A minibinder on the open strand of an RlpA-like beta-barrel

The feature that sets this site apart is an arginine on the target's exposed edge strand, a long, positively charged side chain that a binder has to answer. The target is the RlpA-like protein double-psi beta-barrel domain-containing protein from Ceraceosorus, possibly one domain of a longer chain. All structures and all statements about binding below were computed; none was measured.

Target sequence: MRARDGNHHHHSHKKANNRIKTGAKITFYAVRPHHHSGEQLAKPSCGGSTPKDEDMIAAAPANSPAKCGDHVTIKHGSKEVTVKVIDTCEGCPKMGLDLSKGAFQKLATLDAGVIEGAQFWIN

The working design at the outset was a 90-residue minibinder: MSLAEEIRENLGGGRLTVERRYGDLTLTFYIRLTPNEDDPRKYRLKLDVVVRRGNYRETDVYVYIVPKDGLELVVRIVERADREILAENQ

Computed backbone of the complex, before any changes:
Amino acid sequence: MRARDGNHHHHSHKKANNRIKTGAKITFYAVRPHHHSGEQLAKPSCGGSTPKDEDMIAAAPANSPAKCGDHVTIKHGSKEVTVKVIDTCEGCPKMGLDLSKGAFQKLATLDAGVIEGAQFWIN
Amino acid sequence: MSLAEEIRENLGGGRLTVERRYGDLTLTFYIRLTPNEDDPRKYRLKLDVVVRRGNYRETDVYVYIVPKDGLELVVRIVERADREILAENQ
């Protein structure tokens, strides 16, 4: 007989991708394109091209459960958005996500500044 | 201590956080240099500037490739970000 986590392996082995994180702090960021000719832009930390504000993307702190390339769904009240993690967030707490402006606007107006107590899960 | 002096004196480990207050506006500069994966003679500069006023908070993100001997270029980039953000938040 094989033991499963908790009661039995098949019931208690729900993977991290199904676990809802609560108490999340959600903020927004803007990527500034280079403003001076001759300067060389770097890619986002997870690679790819320079994003735009309307892309459904996020930056996560290095110690986040959300890692480069993950698709993450954030829920705040009745609203949801799914974003791809493409960069690191230097000013975020562990359970924080810094969304593009376009993604944040799916959850709240920019005037809100910060959403506290949101939920998110990694798809 | 000026932003330039902070950077010149304290960025030696490739990571520095500096806070500047301008009335009710607070800017927090997160400055990070990491090796560039594509060119070992260069660094990747990540500059996140958290802009706060009252309940408003936005991060402005600047990402550049700079040479390893490019400390003065980093200073110039950070000072330009400071000036541009101040001008936009007058």
């Amino acid at each position: 007989m094989r033991a499963r986590d908790g009661n039995h392996h098949h019931h208690s082995h729900k993977k991290a991708n199904n676990r809802i994180k609560t108490g999340a702090k959600i903020t927004f960021y803007a990527v500034r394109p280079h403003h001076h000719s001759g300067e060389q832009l770097a890619k986002p930390s997870c690679g790819g091209s320079t994003p735009k504000d309307e892309d459904m993307i996020a930056a996560a702190p290095a110690n986040s459960p959300a890692k480069c390339g993950d698709h993450v769904t954030i829920k705040h009240g009745s609203k949801e958005v799914t974003v791809k993690v493409i960069d690191t967030c230097e000013g975020c707490p562990k359970m924080g996500l810094d969304l593009s402006k376009g993604a944040f606007q799916k959850l709240a107006t920019l005037d809100a500044g910060v959403i506290e107590g949101a939920q998110f899960w990694i798809n | 201590m000026s932003l330039a002096e902070e950077i010149r004196e304290n960025l030696g480990g490739g990571r520095l956080t500096v806070e500047r207050r301008y009335g009710d506006l607070t800017l927090t500069f997160y400055i990070r240099l990491t090796p560039n994966e594509d060119d070992p003679r260069k660094y990747r500069l990540k500059l996140d500037v958290v802009v706060r006023r009252g309940n408003y908070r936005e991060t402005d993100v600047y990402v550049y490739i700079v040479p390893k001997d490019g400390l003065e270029l980093v200073v110039r980039i950070v000072e330009r970000a400071d000036r541009e953000i101040l001008a936009e938040n007058q």

The arginine is the target's R32. In the starting model, the binder's strand 4 ran along the target strand holding F28 to R32, and binder D60, Y62 and E88 all met R32. Binder strands 1 to 3 faced a loop around the target's T88 and E90, while the far end of strand 4 and helix 2 reached the loop from H34 to A42.

The first mutant carried Y64→M, on binder strand 4. The modeled complex suggests that this mutation loosens binding to the target by a large margin. Y64 had lain against the target's H34, E39 and L41. The mutant gave no pose firm enough to show what M64 touched. Methionine is greasy but lacks the aromatic ring, which may be what this patch missed. Y64 stayed.

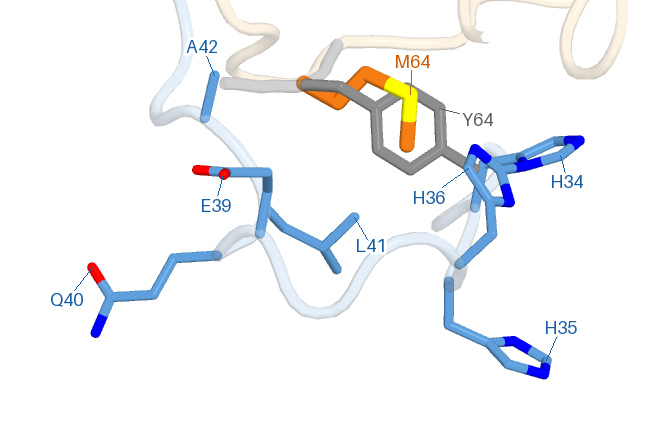
Binder Y64→M, with the old side chain in gray, the new one in orange and target residues H34, H35, H36, E39, Q40, L41 and A42 in blue. Here and below, any dashes link polar atoms that lie close in one sampled model; the text goes by what most predictions agree on, which may be fewer bonds.

The next mutant carried K46→H, on strand 3. Taken on its own, the mutation appears, in the model, to disfavor binding strongly. K46's side chain had hydrogen-bonded to the backbone of the target's T88, close to the acidic E90. No trustworthy pose emerged for H46. Histidine is shorter and mostly uncharged at neutral pH, so it was probably a poor stand-in for lysine here. K46 was retained.

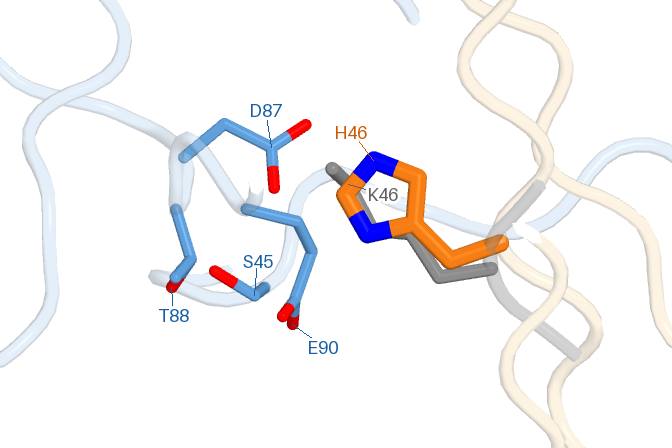
Binder K46→H beside target residues S45, D87, T88 and E90.

Y56→W, on strand 4, came next. Its predicted consequence was preserved binding, about level with the working design. Y56 had rested on the target's F28; W56 did the same and also reached G113. Nearby, binder R57 gained a hydrogen bond to the backbone of the target's G91 but lost its bond to T27 and its packing against V114. These gains and losses may have roughly cancelled. The mutation was not carried forward.

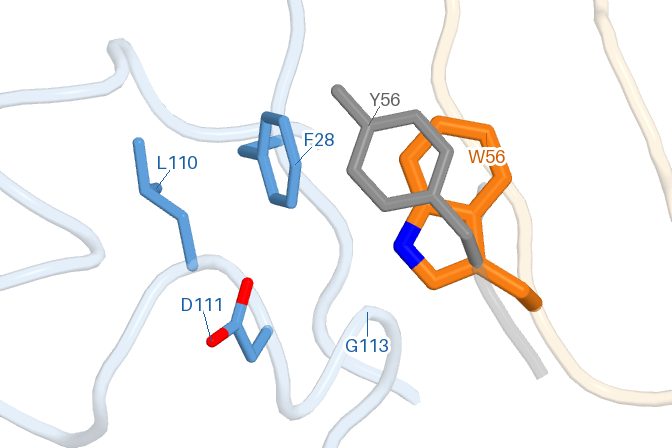
Binder Y56→W beside target residues F28, L110, D111 and G113.

The next mutant carried I65→T, also on strand 4. What the mutation does to predicted binding is weaken it, and heavily. I65 had paired backbone to backbone with the target's Q40 and set its side chain against Q40 and A42. The model could not place T65 with confidence. Threonine is smaller and more polar, so lost hydrophobic contact is a likely reason. I65 remained.

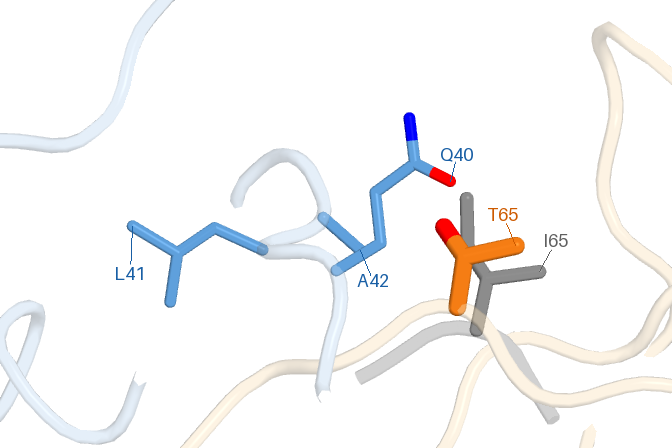
Binder I65→T beside target residues Q40, L41 and A42.

Y62→L, again on strand 4, followed. On this prediction, the mutation would make binding far weaker. Y62's ring had lain against the target's R32, and the mutant offered no dependable view of L62. Leucine is hydrophobic but not aromatic, and an aromatic ring is generally the better partner for an arginine. The working design kept Y62.

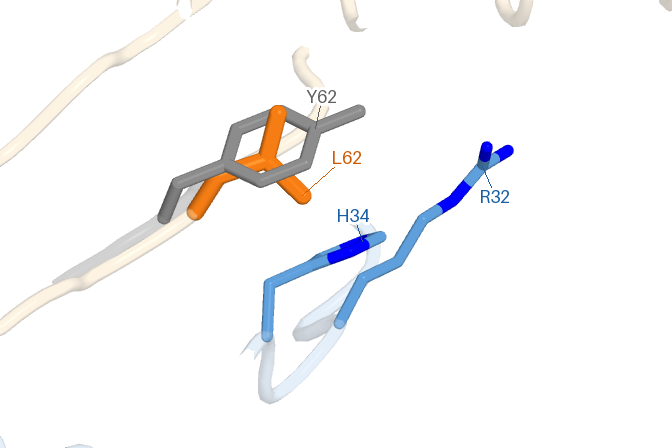
Binder Y62→L beside target residues R32 and H34.

The next mutant carried E84→D, on helix 2. The modeled complex suggests that it loosens binding to the target, plainly though not drastically. E84 had held no steady contact with the target, and D84's position was uncertain. The contacts therefore do not explain the loss. E84 stayed.

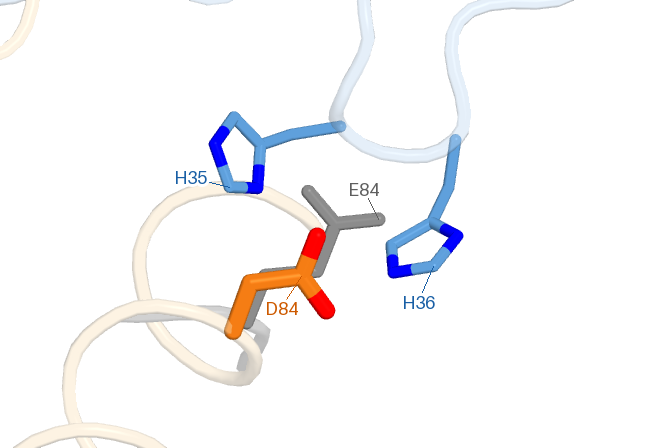
Binder E84→D beside target residues H35 and H36.

E58→D, on strand 4, was next. Taken on its own, it appears to disfavor predicted binding by a wide margin. E58 had formed a salt bridge with the target's K101 while lying against F28. D58 could not be modeled reliably. Aspartate keeps the negative charge but is one carbon shorter, so reach was probably the problem. E58 was kept.

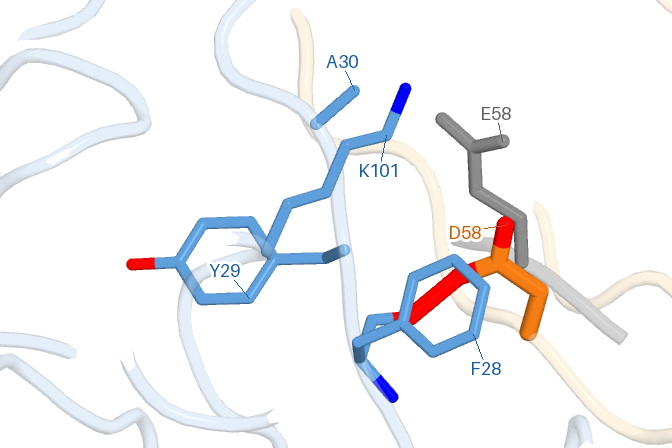
Binder E58→D beside target residues F28, Y29, A30 and K101.

Strand 3 was revisited with K46→E. Its predicted consequence was severely weakened binding. The mutation replaced the lysine that bonded to the T88 backbone with a negative side chain, and the contacts of E46 could not be read with any assurance. With the target's D87 and E90 close by, repulsion between like charges is a reasonable inference. K46 stayed in the working design.

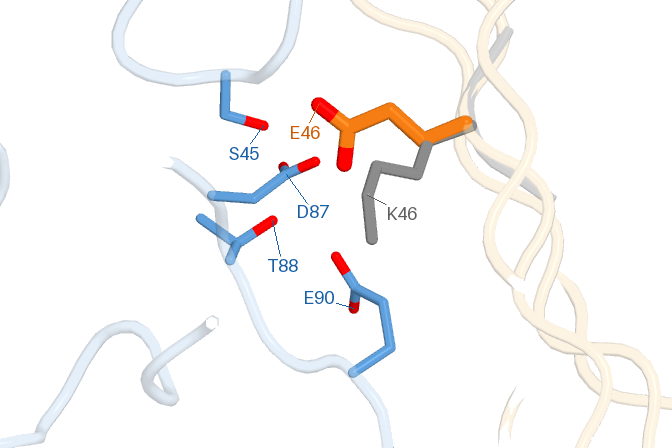
Binder K46→E, laid onto the earlier design's pose, beside target residues S45, D87, T88 and E90.

The next mutant carried R57→V, on strand 4. What it does to predicted binding is weaken it greatly. R57 had hydrogen-bonded to the target's T27 and lain along T27 and V114. No clear placement was found for V57. Valine is short and nonpolar, so it could not replace the arginine's hydrogen bond, which may account for part of the loss. R57 was retained.

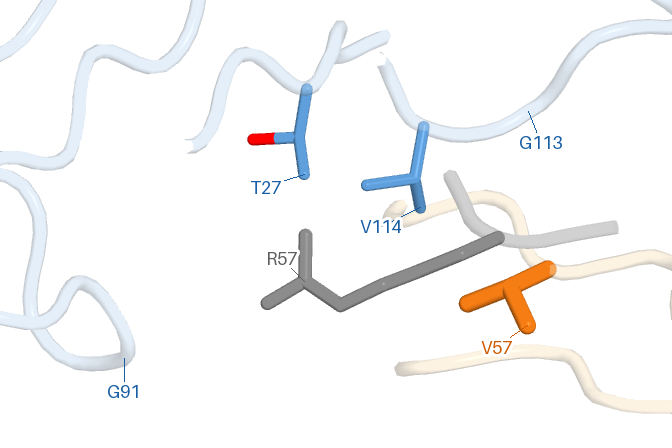
Binder R57→V beside target residues T27, G91, G113 and V114.

N55→K, in the loop before strand 4, followed. On this prediction, the mutation would make binding stronger, by a clear step. N55 had only skimmed the target's A112 and G113; K55 skimmed those and V114, with no firm contact. Elsewhere, binder Y62 came to rest on the target's H34 as well. Such faint local changes do not really explain the gain. K55 was carried forward into the working design.

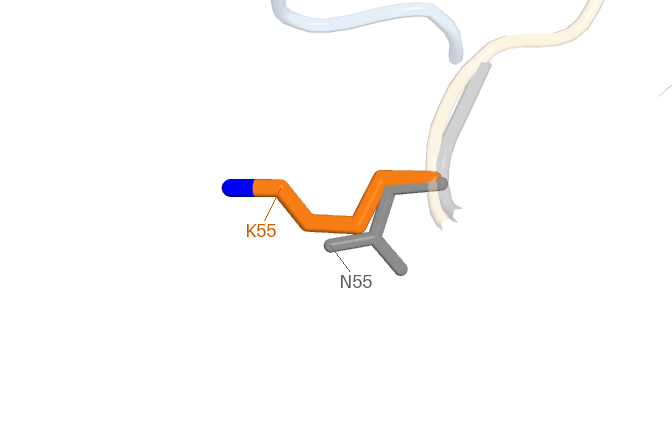
Binder N55→K, with no target residue close enough to be drawn.

Against that updated design, the next mutant carried K46→D. The modeled complex suggests that it loosens binding to the target severely. Lysine's bond to the T88 backbone was again at stake, and D46 had no well-defined pose. Aspartate, like glutamate, puts a negative charge near the target's D87 and E90, and it is shorter still. K46 stayed.

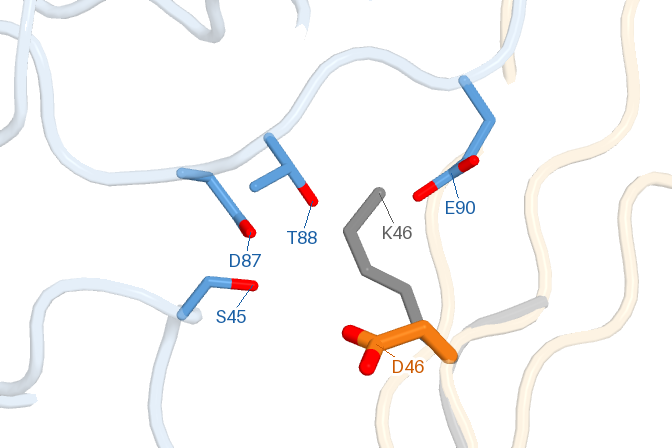
Binder K46→D, laid onto the earlier design's pose, beside target residues S45, D87, T88 and E90.

V61→D, on strand 4, was next. Taken on its own, it appears to disfavor predicted binding strongly. V61 had paired through its backbone with the target's A30 and R32 and set its side chain against Y29. The model was too unsure of D61 to list its contacts. A charged group is a poor match for a spot that had held a hydrophobic one, which probably hurt. V61 was kept.

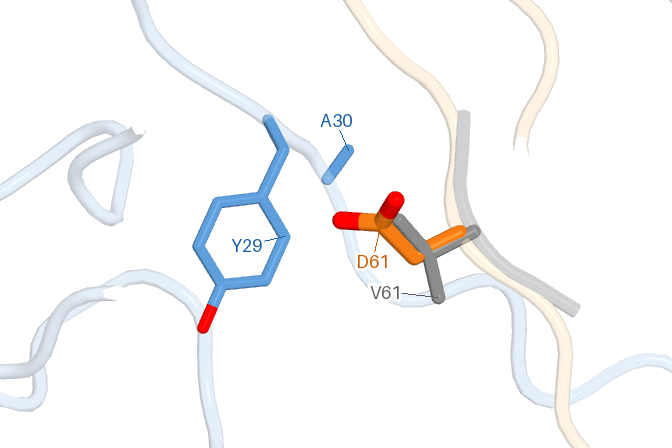
Binder V61→D, laid onto the earlier design's pose, beside target residues Y29 and A30.

The next mutant carried K46→A. Its predicted consequence was much weakened binding. Alanine brings no charge, but it also has no side chain able to reach the T88 backbone, and its pose was left unresolved. Since H, E, D and A all failed to replace lysine, the simplest inference is that this position needs length and positive charge together. K46 remained.

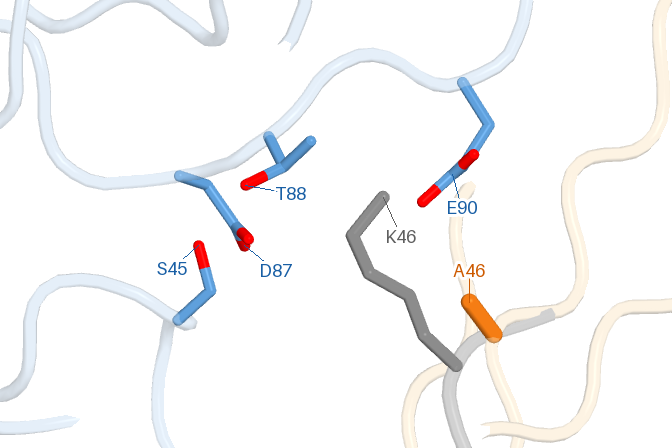
Binder K46→A beside target residues S45, D87, T88 and E90.

D38→Y, in the loop between strands 2 and 3, followed. What it does to predicted binding is weaken it by a large amount. In the working design, D38 had formed a salt bridge with the target's K43. Y38 had no clear position. Tyrosine carries no negative charge to offer that lysine, a likely reason for the loss. D38 stayed.

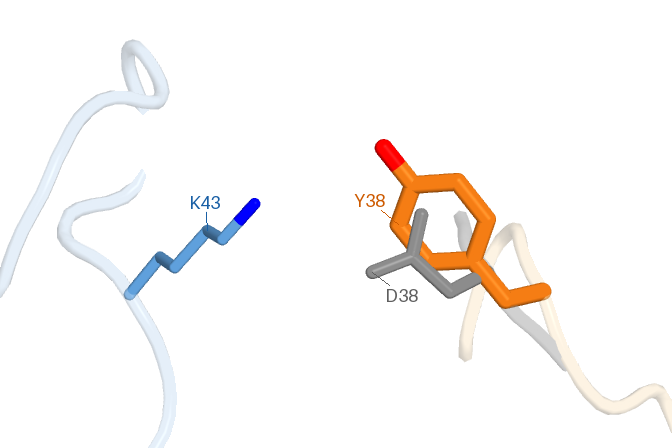
Binder D38→Y beside target residue K43.

The next mutant carried D60→Q, on strand 4. On this prediction, the mutation would make binding stronger, again by a clear step. D60 had formed a salt bridge with the target's R32; Q60 replaced it with a hydrogen bond and still lay against the same arginine. Binder V61 also gained contact with the target's V31. Binder E88 already supplied R32 with a negative charge, so a second acid may have been less useful than a neutral polar group. Q60 joined K55 in the working design.

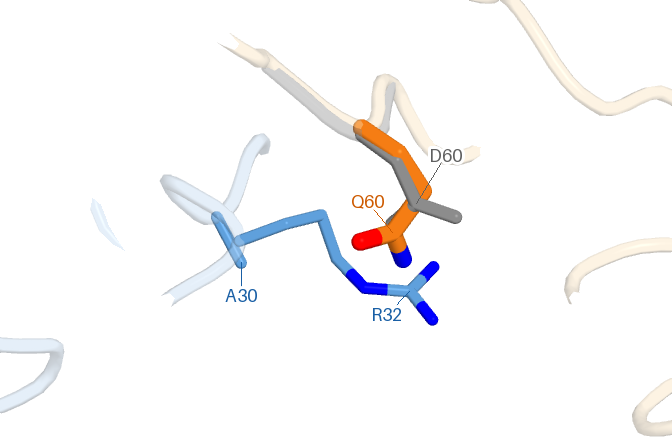
Binder D60→Q beside target residues A30 and R32.

The same position was then changed by Q60→E. The modeled complex suggests that this loosens binding to the target, by a plain margin. E60 restored a salt bridge with R32 and kept its packing there, but gave up glutamine's hydrogen bond. Glutamate is nearly the same size as glutamine, so the charge is the likelier cause, in line with the step from D60. Q60 was retained.

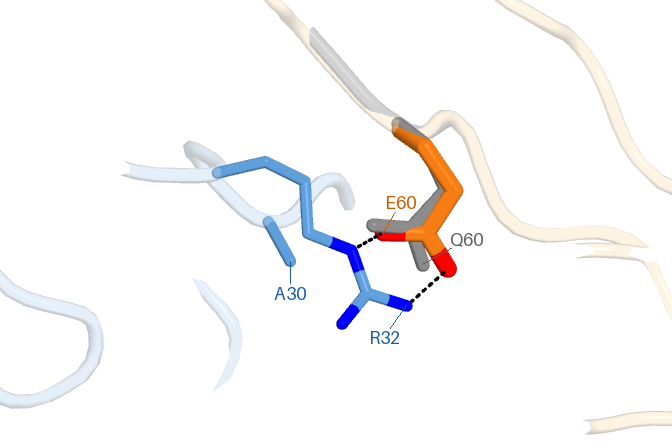
Binder Q60→E beside target residues A30 and R32.

The next mutant carried V63→R, on strand 4. Taken on its own, it appears to favor predicted binding, by a clear step. V63 had paired through its backbone with the target's A42 and packed there. R63 kept both contacts and added a salt bridge with D87 and a hydrogen bond to the T88 backbone. Binder K46 now bonded to T88 and formed a salt bridge with E90, while binder R44 lost its contacts with A42 and S45. The added positive charge beside an acidic loop probably outweighed that loss. R63 was carried forward.

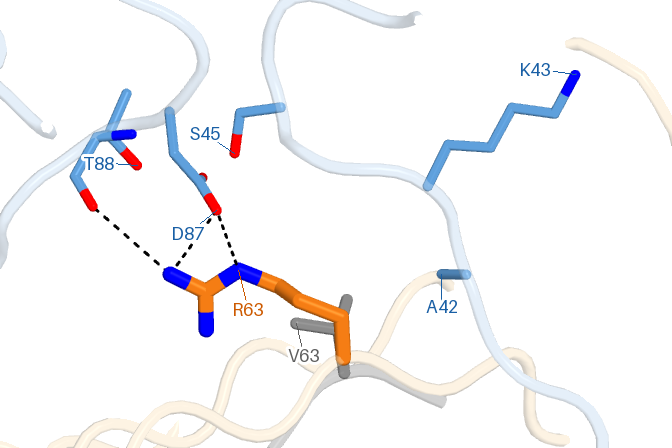
Binder V63→R beside target residues A42, K43, S45, D87 and T88.

That mutant, carrying N55→K, D60→Q and V63→R, was the best design overall, and it was predicted to bind far better than the starting one: MSLAEEIRENLGGGRLTVERRYGDLTLTFYIRLTPNEDDPRKYRLKLDVVVRRGKYRETQVYRYIVPKDGLELVVRIVERADREILAENQ

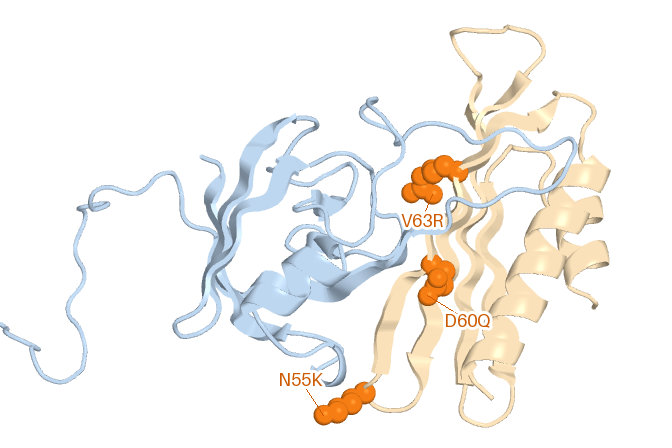
The whole final complex, with the target in pale blue, the binder in pale orange and the side chains that differ from the start shown as orange spheres.

The predictions favor a binder that treats this site as three neighboring surfaces. Along the target's edge strand, binder strand 4 carries the interface. Position 61 wants a hydrophobic side chain against Y29, not an acid. Position 56 accepts either tyrosine or tryptophan over F28. Position 58 wants glutamate's full reach to K101, and position 57 favored arginine over valine. For R32 itself, the predictions favor an aromatic ring at 62 and a neutral, hydrogen-bonding glutamine at 60, with negative charge coming from helix 2, where both E84 and E88 bridge to R32 in the final model.

The target's acidic loop, D87 to E90, wants long, positive side chains: lysine at 46, where every substitute tried was far worse, and arginine at 63. Acids facing this loop are best avoided. Around H34 to A42, tyrosine at 64 and isoleucine at 65 held up better than the flexible or smaller, more polar side chains tried there.

Two points deserve caution. Lysine at 55 was predicted to help without a contact that explains why. Aspartate at 38 was favored over tyrosine, yet its salt bridge with K43 is not among the final model's main contacts, so its role is less certain.